A nanobody against an acyl carrier protein

The target was an acyl carrier protein from Nocardiaceae: MATQFTLEDLRRILREGSGDSAGLDGDFAEIEFETLGYESLALLETTSRIKREFGVTLDDDAVVAATTPQQLVDLVNTALLADAQAP

The starting binder was a nanobody of 116 residues: QVQLVESGGGLVQPGGRLRLSCAASGFTGDFARSQWYRQSPGTERELVAAILAVGGRTDYGDSVKGRFTISRDNAKTTVYLEMNSLKPEDTATYYCSASGDGTKYWGRGTQVTVSS

Predicted structure:
Amino acid sequence: MATQFTLEDLRRILREGSGDSAGLDGDFAEIEFETLGYESLALLETTSRIKREFGVTLDDDAVVAATTPQQLVDLVNTALLADAQAP
Amino acid sequence: QVQLVESGGGLVQPGGRLRLSCAASGFTGDFARSQWYRQSPGTERELVAAILAVGGRTDYGDSVKGRFTISRDNAKTTVYLEMNSLKPEDTATYYCSASGDGTKYWGRGTQVTVSS
Repeated sequence: MATQFTLEDLRRILREGSGDSAGLDGDFAEIEFETLGYESLALLETTSRIKREFGVTLDDDAVVAATTPQQLVDLVNTALLADAQAP
Repeated sequence: QVQLVESGGGLVQPGGRLRLSCAASGFTGDFARSQWYRQSPGTERELVAAILAVGGRTDYGDSVKGRFTISRDNAKTTVYLEMNSLKPEDTATYYCSASGDGTKYWGRGTQVTVSS
């Protein structure tokens, strides 16, 4: 089963909710959110949209610990996999 | 109270087709993701297909790709599973599931039996 959440999904959500950043046009997976210009409020909106669009719950502490796009993508896919296997 | 009700299961010969439906009752809002699972005796429940409400993205288990199609009626919150080229190994109880806002709902299941 392929994953359901990608870096492209995250790029789209960041742009729609928090505006564009020049760093998003390239490979941004390992660039910290702070370096990309996204602060706490933007990330809160981003994770809220992820939860709504993909129907997952995300642990708040784990979300805070995800400082790069790749870390957040991994967290979301872990949640999707857990939901797929849950009773 | 939300309920998911599957229908369309039955007995079919190999190579046949079936269409399963999953209707929501007790409507409370939109589900972000809907899925079909199946389970045969002695096995773990497996994800067969999934569809997102936003954008309609679909995904399938490897054993059903190209043969099964999940779809959704946007107006009625009904989810379908079109099953073509059915094989004996597709024999299982098929369950509908819906996920949103931290809650996951399940139907009771419908039996699909593929036998010569």

The site combined the target's N-terminal segment, from Met1 to Asp9, with the helix end and loop around Phe54 and the C-terminal stretch from Leu80 to Pro87. The binder's CDR2 lay along the N-terminal segment and beside Phe54, while its CDR1 and CDR3 both reached the target's Asp83.

Structures and outcomes alike came from computational prediction, and none was confirmed by experiment. Every swap was made in the binder, which is numbered sequentially rather than by an antibody scheme.

Round 1. Gly56Asp in CDR2 was paired with Ser99Ile in CDR3. Gly56 had no stable contact, and Ser99 hydrogen-bonded to the target's Asp83. Versus the starting design, the variant was predicted to be the stronger binder, and it became the running best. Asp56 stayed clear of the target, while Ile99 gave up the hydrogen bond and rested against the target's Gly55. That packing may have helped, but neither swap was tested alone.

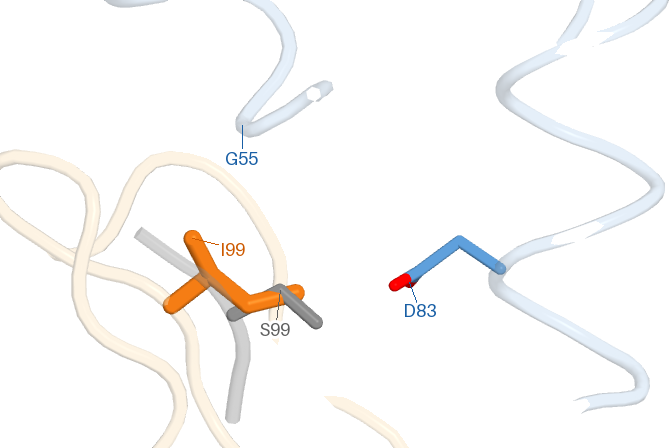
Ser99Ile beside the target's Gly55 and Asp83, with the old side chain gray, the new one orange and target residues blue. The close-ups each come from a single predicted structure, whose polar contacts are dashed; some don't hold up in repeat predictions, and the text doesn't count them.

Round 2. Asp30Thr in CDR1 accompanied Ile99Arg and Gly102Ala in CDR3. Of the old residues, only Ile99 held a steady contact, with the target's Gly55. The set was computed to be favorable for binding and was carried forward. Arg99 still packed on Gly55 and added a salt bridge to the target's Asp83, while Ala102 grazed its Thr57 and Thr30 remained unengaged. The charge pair was a plausible, though unisolated, source of the gain.

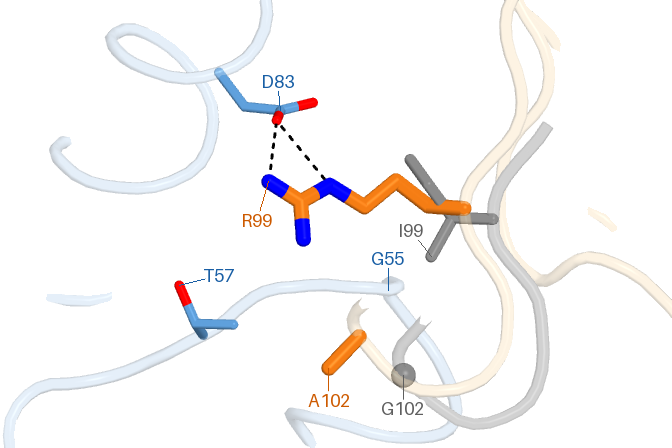
Ile99Arg and Gly102Ala with the target's Gly55, Thr57 and Asp83.

Round 3. Arg57Gln replaced a CDR2 residue that lay against the target's Ala2 and formed a salt bridge with its Asp9. Predicted binding was severely impaired, and the swap was discarded. No reliable pose emerged. Glutamine is shorter than arginine and uncharged, so losing the pairing with Asp9 was a likely cause.

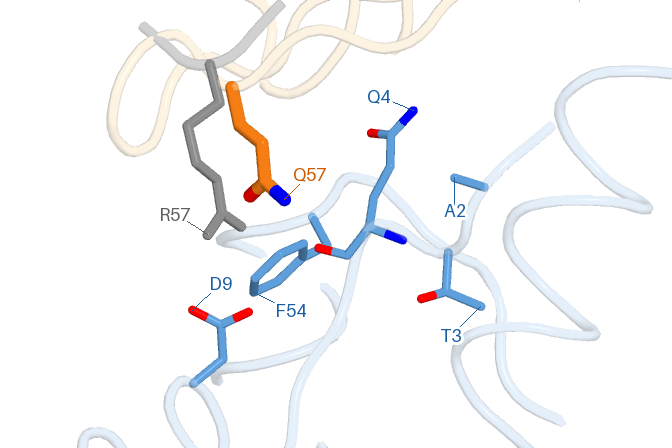
Arg57Gln with the target's Ala2, Gln4 and Asp9.

Round 4. Leu52Phe, Arg57Lys and Thr58Lys all fell in CDR2. Leu52 packed against the target's Thr3 and Phe54, Arg57 engaged Ala2 and Asp9, and Thr58 brushed Ala2 and Thr3. The modelled complex was likely far looser than with the running best, and its geometry was uncertain. Keeping a positive charge at position 57 was not enough in this combination, although either of the other swaps could have been responsible.

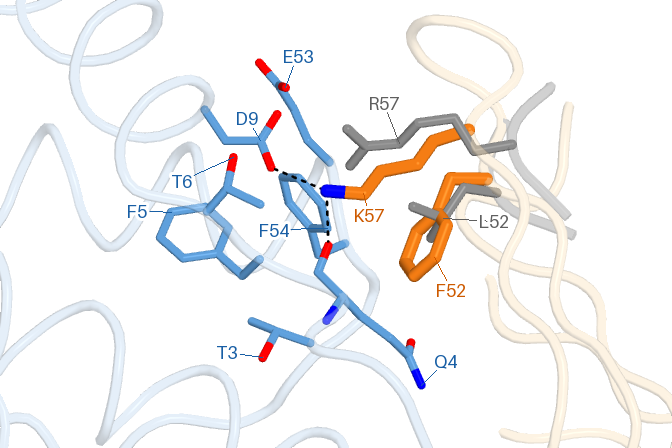
Arg57Lys and Leu52Phe near the target's Thr3, Asp9 and Phe54.

Round 5. Arg99Asn altered the CDR3 residue that packed on the target's Gly55 and paired with its Asp83. In silico, affinity improved, and this variant became the running best. Asn99 kept the Gly55 contact and replaced the salt bridge with a hydrogen bond, while the binder's Arg57 gained a hydrogen bond to the backbone of the target's Gln4. With the binder's Arg33 and Lys104 already paired with Asp83, a compact neutral donor may have fitted better than another long cation.

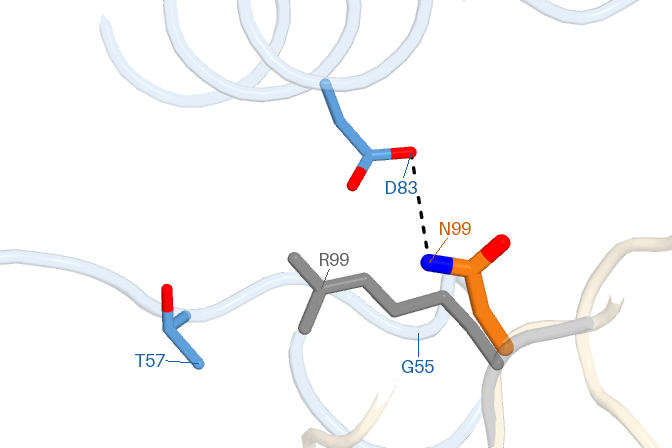
Arg99Asn with the target's Gly55, Thr57 and Asp83.

Round 6. Ala32Gln in CDR1 was combined with Ala50Ile and Leu52Asn in CDR2. Ala32 and Leu52 both leaned on the target's Phe54, and Leu52 also met its Thr3, which Ala50 only skimmed. Predicted binding dropped steeply, so the swaps were set aside. The binder could not be placed with confidence. Polar amides probably made poor partners for the phenyl ring, though crowding by Ile50 could not be excluded.

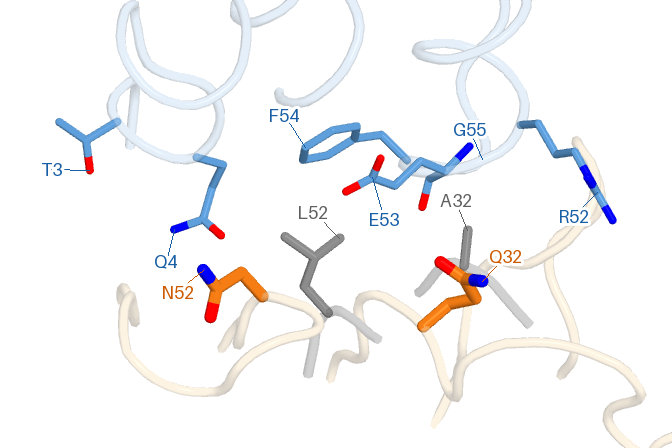
Ala32Gln and Leu52Asn near the target's Thr3 and Phe54.

Round 7. Ala32Glu and Val54Tyr changed binder residues that touched the target's Phe54 and Glu53, respectively. Versus the running best, the variant was predicted to be a much weaker binder. Glu32 lay against the target's Gly55, and Tyr54 packed on Glu53 and Arg12, hydrogen-bonding to the latter. However, the binder's Arg33 lost its packing on the target's Phe54 and Leu80, and Arg57 came close to the like-charged Arg12. The new contacts apparently came at the expense of better ones.

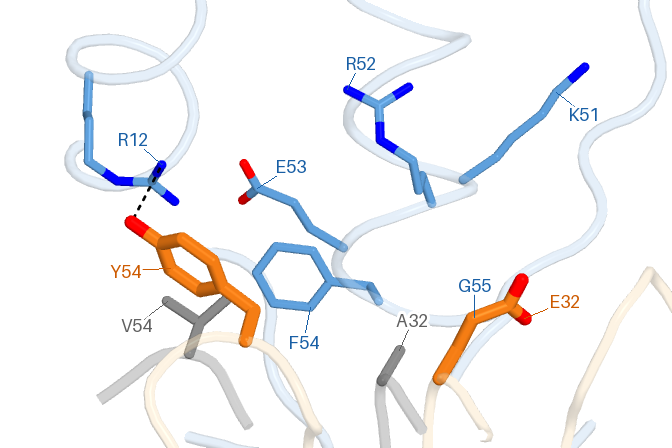
Ala32Glu and Val54Tyr with the target's Arg12, Glu53, Phe54 and Gly55.

Round 8. Leu52Phe was joined by Asp59Leu, also in CDR2. Leu52 sat against the target's Thr3 and Phe54. Asp59 lay along the target's first three residues, hydrogen-bonding to the backbone of Ala2 and Thr3 and to the Thr3 side chain. The pair was computed to be highly unfavorable for binding. Phe52 reached the target's Gln4, Phe54 and Leu80, but Leu59 met only Gln4, and the binder's Arg33 lost its hold on Phe54 and Leu80. Added hydrophobic bulk seemed unable to replace the polar network.

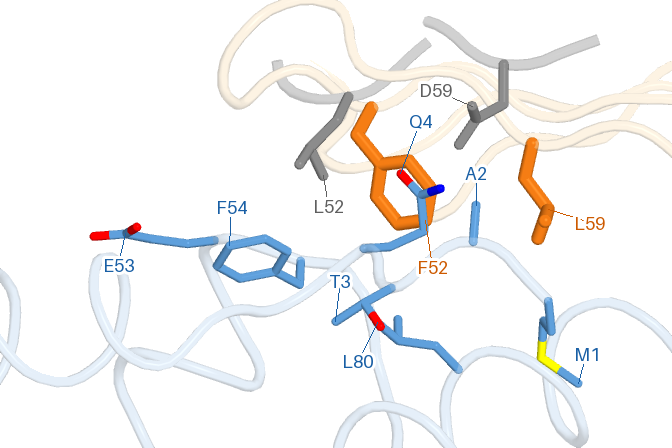
Asp59Leu and Leu52Phe with the target's Ala2, Thr3, Gln4, Phe54 and Leu80.

Round 9. Arg33Trp in CDR1 came with Leu52Ile and Asp59Tyr. Arg33 hydrogen-bonded to the backbone of the target's Phe54 and Gly55, packed on Phe54 and Leu80, and formed a salt bridge with Asp83. Leu52 bordered the target's Phe54, and Asp59 held its N-terminus. Modelled binding was badly impaired, and no dependable pose was found. The aromatic replacements removed charged anchors on both sides of the site, which may have been the cause.

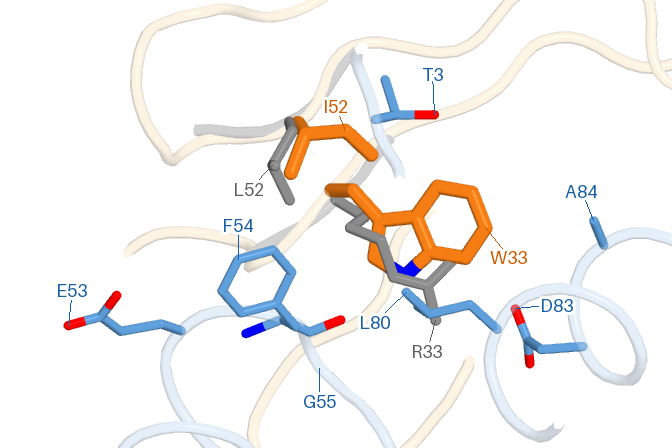
Arg33Trp and Leu52Ile, overlaid on the earlier pose, near the target's Thr3, Phe54 and Asp83.

Round 10. Asp59Glu added one methylene group to the side chain that hydrogen-bonded to the target's Ala2 and Thr3. The predicted complex was much looser than with the running best. Glu59 kept the packing and the bond to the Ala2 backbone but lost those to Thr3, and the binder's Arg57 let go of Ala2. Since the charge was unchanged, the carboxylate's exact reach appeared to matter.

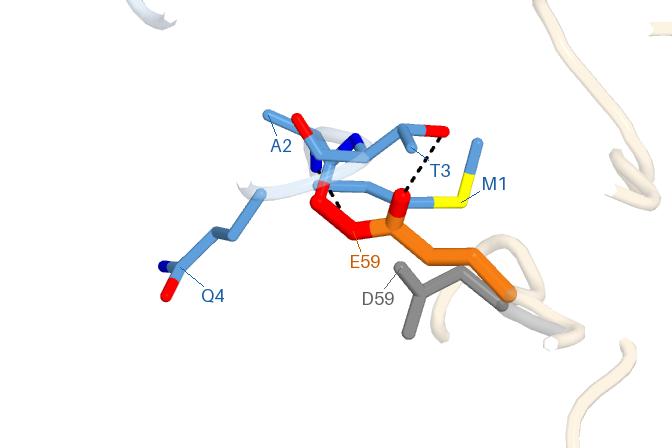
Asp59Glu with the target's Met1, Ala2, Thr3 and Gln4.

Round 11. Asp59Ile put a branched hydrocarbon in place of the same aspartate, the partner of the target's Met1, Ala2 and Thr3. In silico, affinity declined sharply relative to the running best. Ile59 touched only the target's Gln4, and the binder's Arg33, Leu52 and Arg57 also lost contacts. Without a side-chain hydrogen-bond acceptor here, the target's N-terminus seemed to slip out of place.

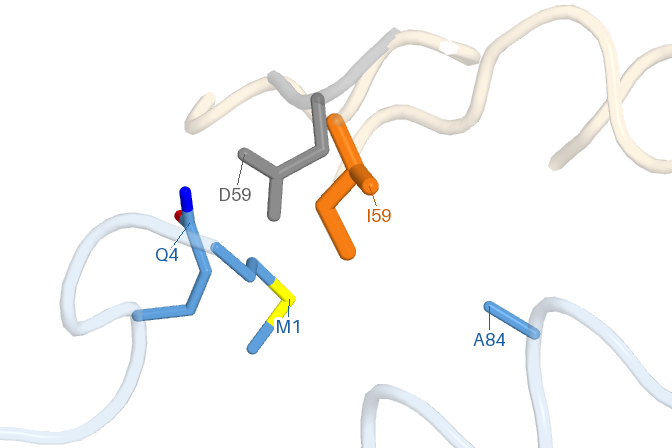
Asp59Ile near the target's Met1 and Gln4, with the old binder overlaid on the new pose.

Round 12. Arg33Pro, Val54Ile and Asp59Leu were made together. Arg33 had spanned the target's Phe54 and Asp83, Val54 had rested on its Glu53, and Asp59 had bound its N-terminus. Computed binding fell a long way, with no trustworthy pose. Neither proline nor leucine could supply the lost side-chain hydrogen bonds, a likely explanation that left the effect of Ile54 unknown.

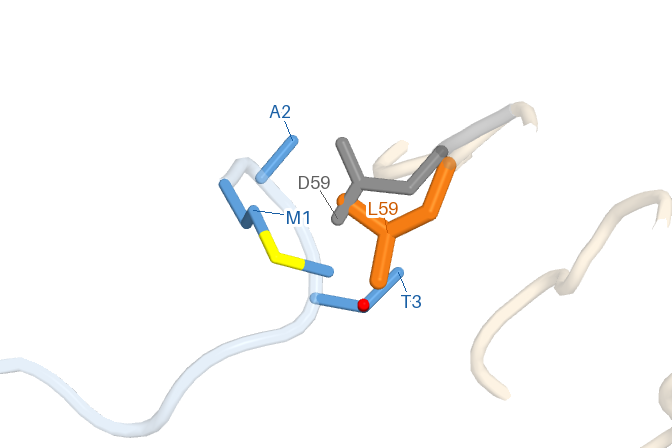
Asp59Leu, overlaid on the earlier pose, with the target's Met1, Ala2 and Thr3.

Round 13. Thr30Tyr and Ala32Pro were combined with Asn99Ile. Thr30 had no lasting contact, Ala32 touched the target's Phe54, and Asn99 engaged its Gly55 and Asp83. Versus the running best, the variant was predicted to bind far more weakly, and its placement was unresolved. Ile99 had been accommodated in round 1, so suspicion fell partly on CDR1, where proline may have distorted the backbone next to Arg33.

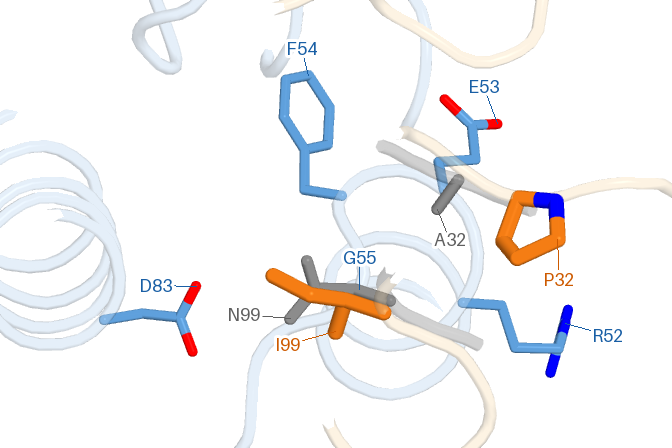
Asn99Ile and Ala32Pro, overlaid on the earlier pose, near the target's Phe54, Gly55 and Asp83.

Round 14. Leu52Glu was paired with Arg57His. Leu52 packed on the target's Thr3 and Phe54, while Arg57 bonded to the backbone of Ala2 and Gln4 and paired with Asp9. The swaps were predicted to be strongly unfavorable for binding and yielded no convincing pose. Glutamate brought charge to a largely nonpolar contact, and the short, mostly neutral histidine was probably a poor partner for Asp9.

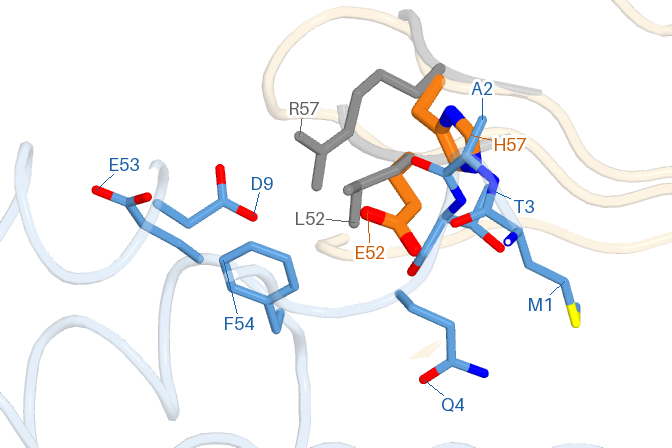
Arg57His and Leu52Glu, overlaid on the earlier pose, near the target's Ala2, Asp9 and Phe54.

Round 15. Ala32Val, Leu52Phe and Thr58Ser altered two residues that packed on the target's Phe54 and one that lightly touched its Ala2 and Thr3. Predicted binding was greatly impaired, and the pose was indeterminate. Enlarging both neighbors of Phe54 may have overfilled the space around the ring, but no swap was isolated.

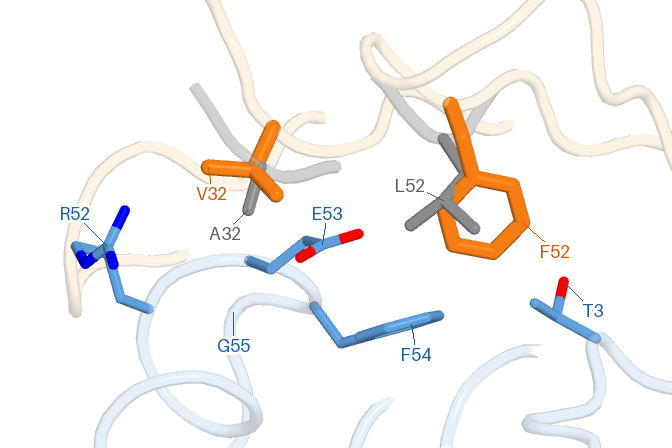
Ala32Val and Leu52Phe near the target's Thr3 and Phe54.

Round 16. Leu52Ile moved the branch point of the side chain that lay against the target's Thr3 and Phe54. The modelled complex was likely looser than with the running best, a clear but more moderate loss. Ile52 kept both contacts, yet the binder's Asp59 lost its packing and side-chain hydrogen bond with Thr3, and Arg57 lost its bond to the Ala2 backbone. Branching nearer the main chain may have nudged the target's N-terminus aside.

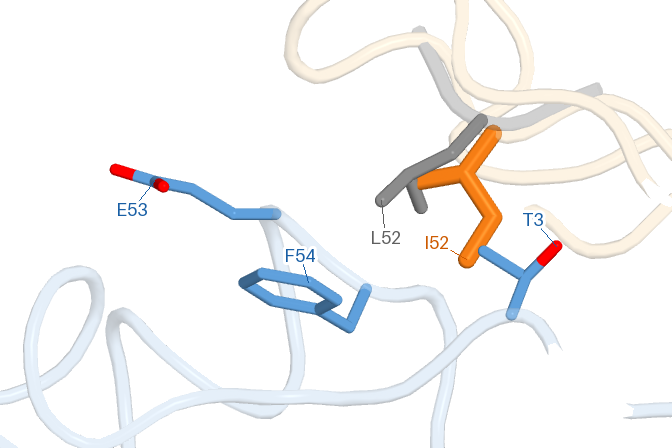
Leu52Ile with the target's Thr3, Glu53 and Phe54.

Round 17. Arg33Ile and Arg57Trp replaced the arginines that formed salt bridges with the target's Asp83 and Asp9 and hydrogen-bonded to its backbone. In silico, affinity fell far below that of the running best, and no credible pose remained. Hydrophobic side chains presumably left both acidic patches without suitable partners.

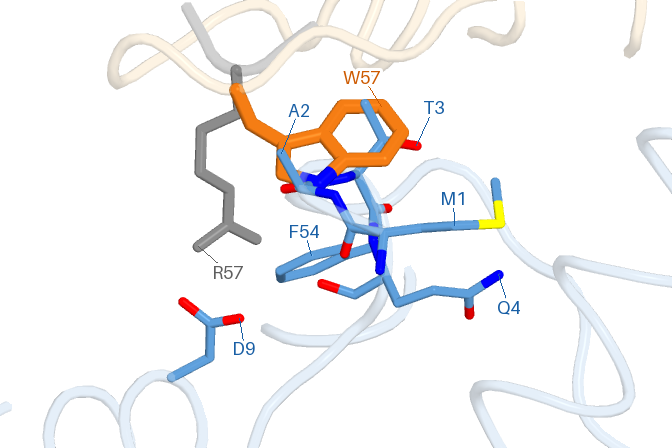
Arg57Trp, overlaid on the earlier pose, near the target's Ala2, Gln4 and Asp9.

Round 18. Leu52Pro, Arg57Lys and Asn99Tyr changed residues that contacted the target's Phe54, Asp9 and Asp83, respectively. Predicted binding dropped heavily, and the binder had no well-defined placement. Proline could have strained CDR2, lysine offered fewer hydrogen-bond donors than arginine, and tyrosine added bulk, but these effects could not be separated.

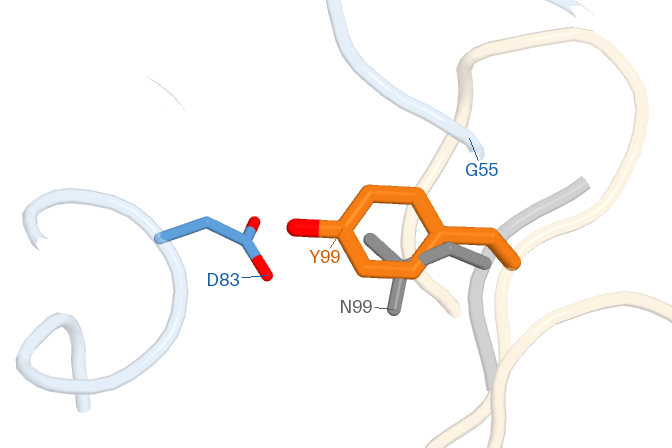
Asn99Tyr, overlaid on the earlier pose, with the target's Gly55 and Asp83.

The best design overall came from round 5 and carried Asp30Thr, Gly56Asp, Ser99Asn and Gly102Ala. It had a confidently modelled interface and was predicted to bind far better than the starting design.

Its sequence was: QVQLVESGGGLVQPGGRLRLSCAASGFTGTFARSQWYRQSPGTERELVAAILAVGDRTDYGDSVKGRFTISRDNAKTTVYLEMNSLKPEDTATYYCSANGDATKYWGRGTQVTVSS

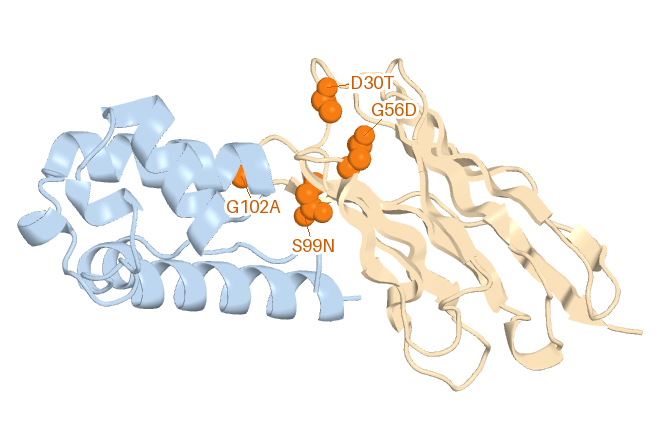
The final complex, with the target pale blue, the binder pale orange and side chains that differ from the start as orange spheres.

The predictions favored a binder that gripped the target's N-terminal segment with precisely sized polar side chains: aspartate at position 59 for Ala2 and Thr3, and arginine at 57 for Asp9 and the nearby backbone. Around the target's Phe54 they favored leucine at 52, where even isoleucine cost predicted affinity, together with a small Ala32 and with Val54 beside the target's Glu53. At the target's Asp83 they favored the binder's Arg33 and Lys104, supported by a compact hydrogen-bond donor, asparagine, at 99. Framework residues Tyr37, Arg45 and Trp106 covered the target's Ala84 and Pro87.

Support was firmest at positions 52, 57, 59 and 99, which were tested singly; the rest came from combined swaps or modelled contacts alone. The predictions argued against lengthening Asp59, replacing the charged anchors with neutral or hydrophobic residues, and placing bulk, charge or proline at positions 32 and 52 beside the target's Phe54.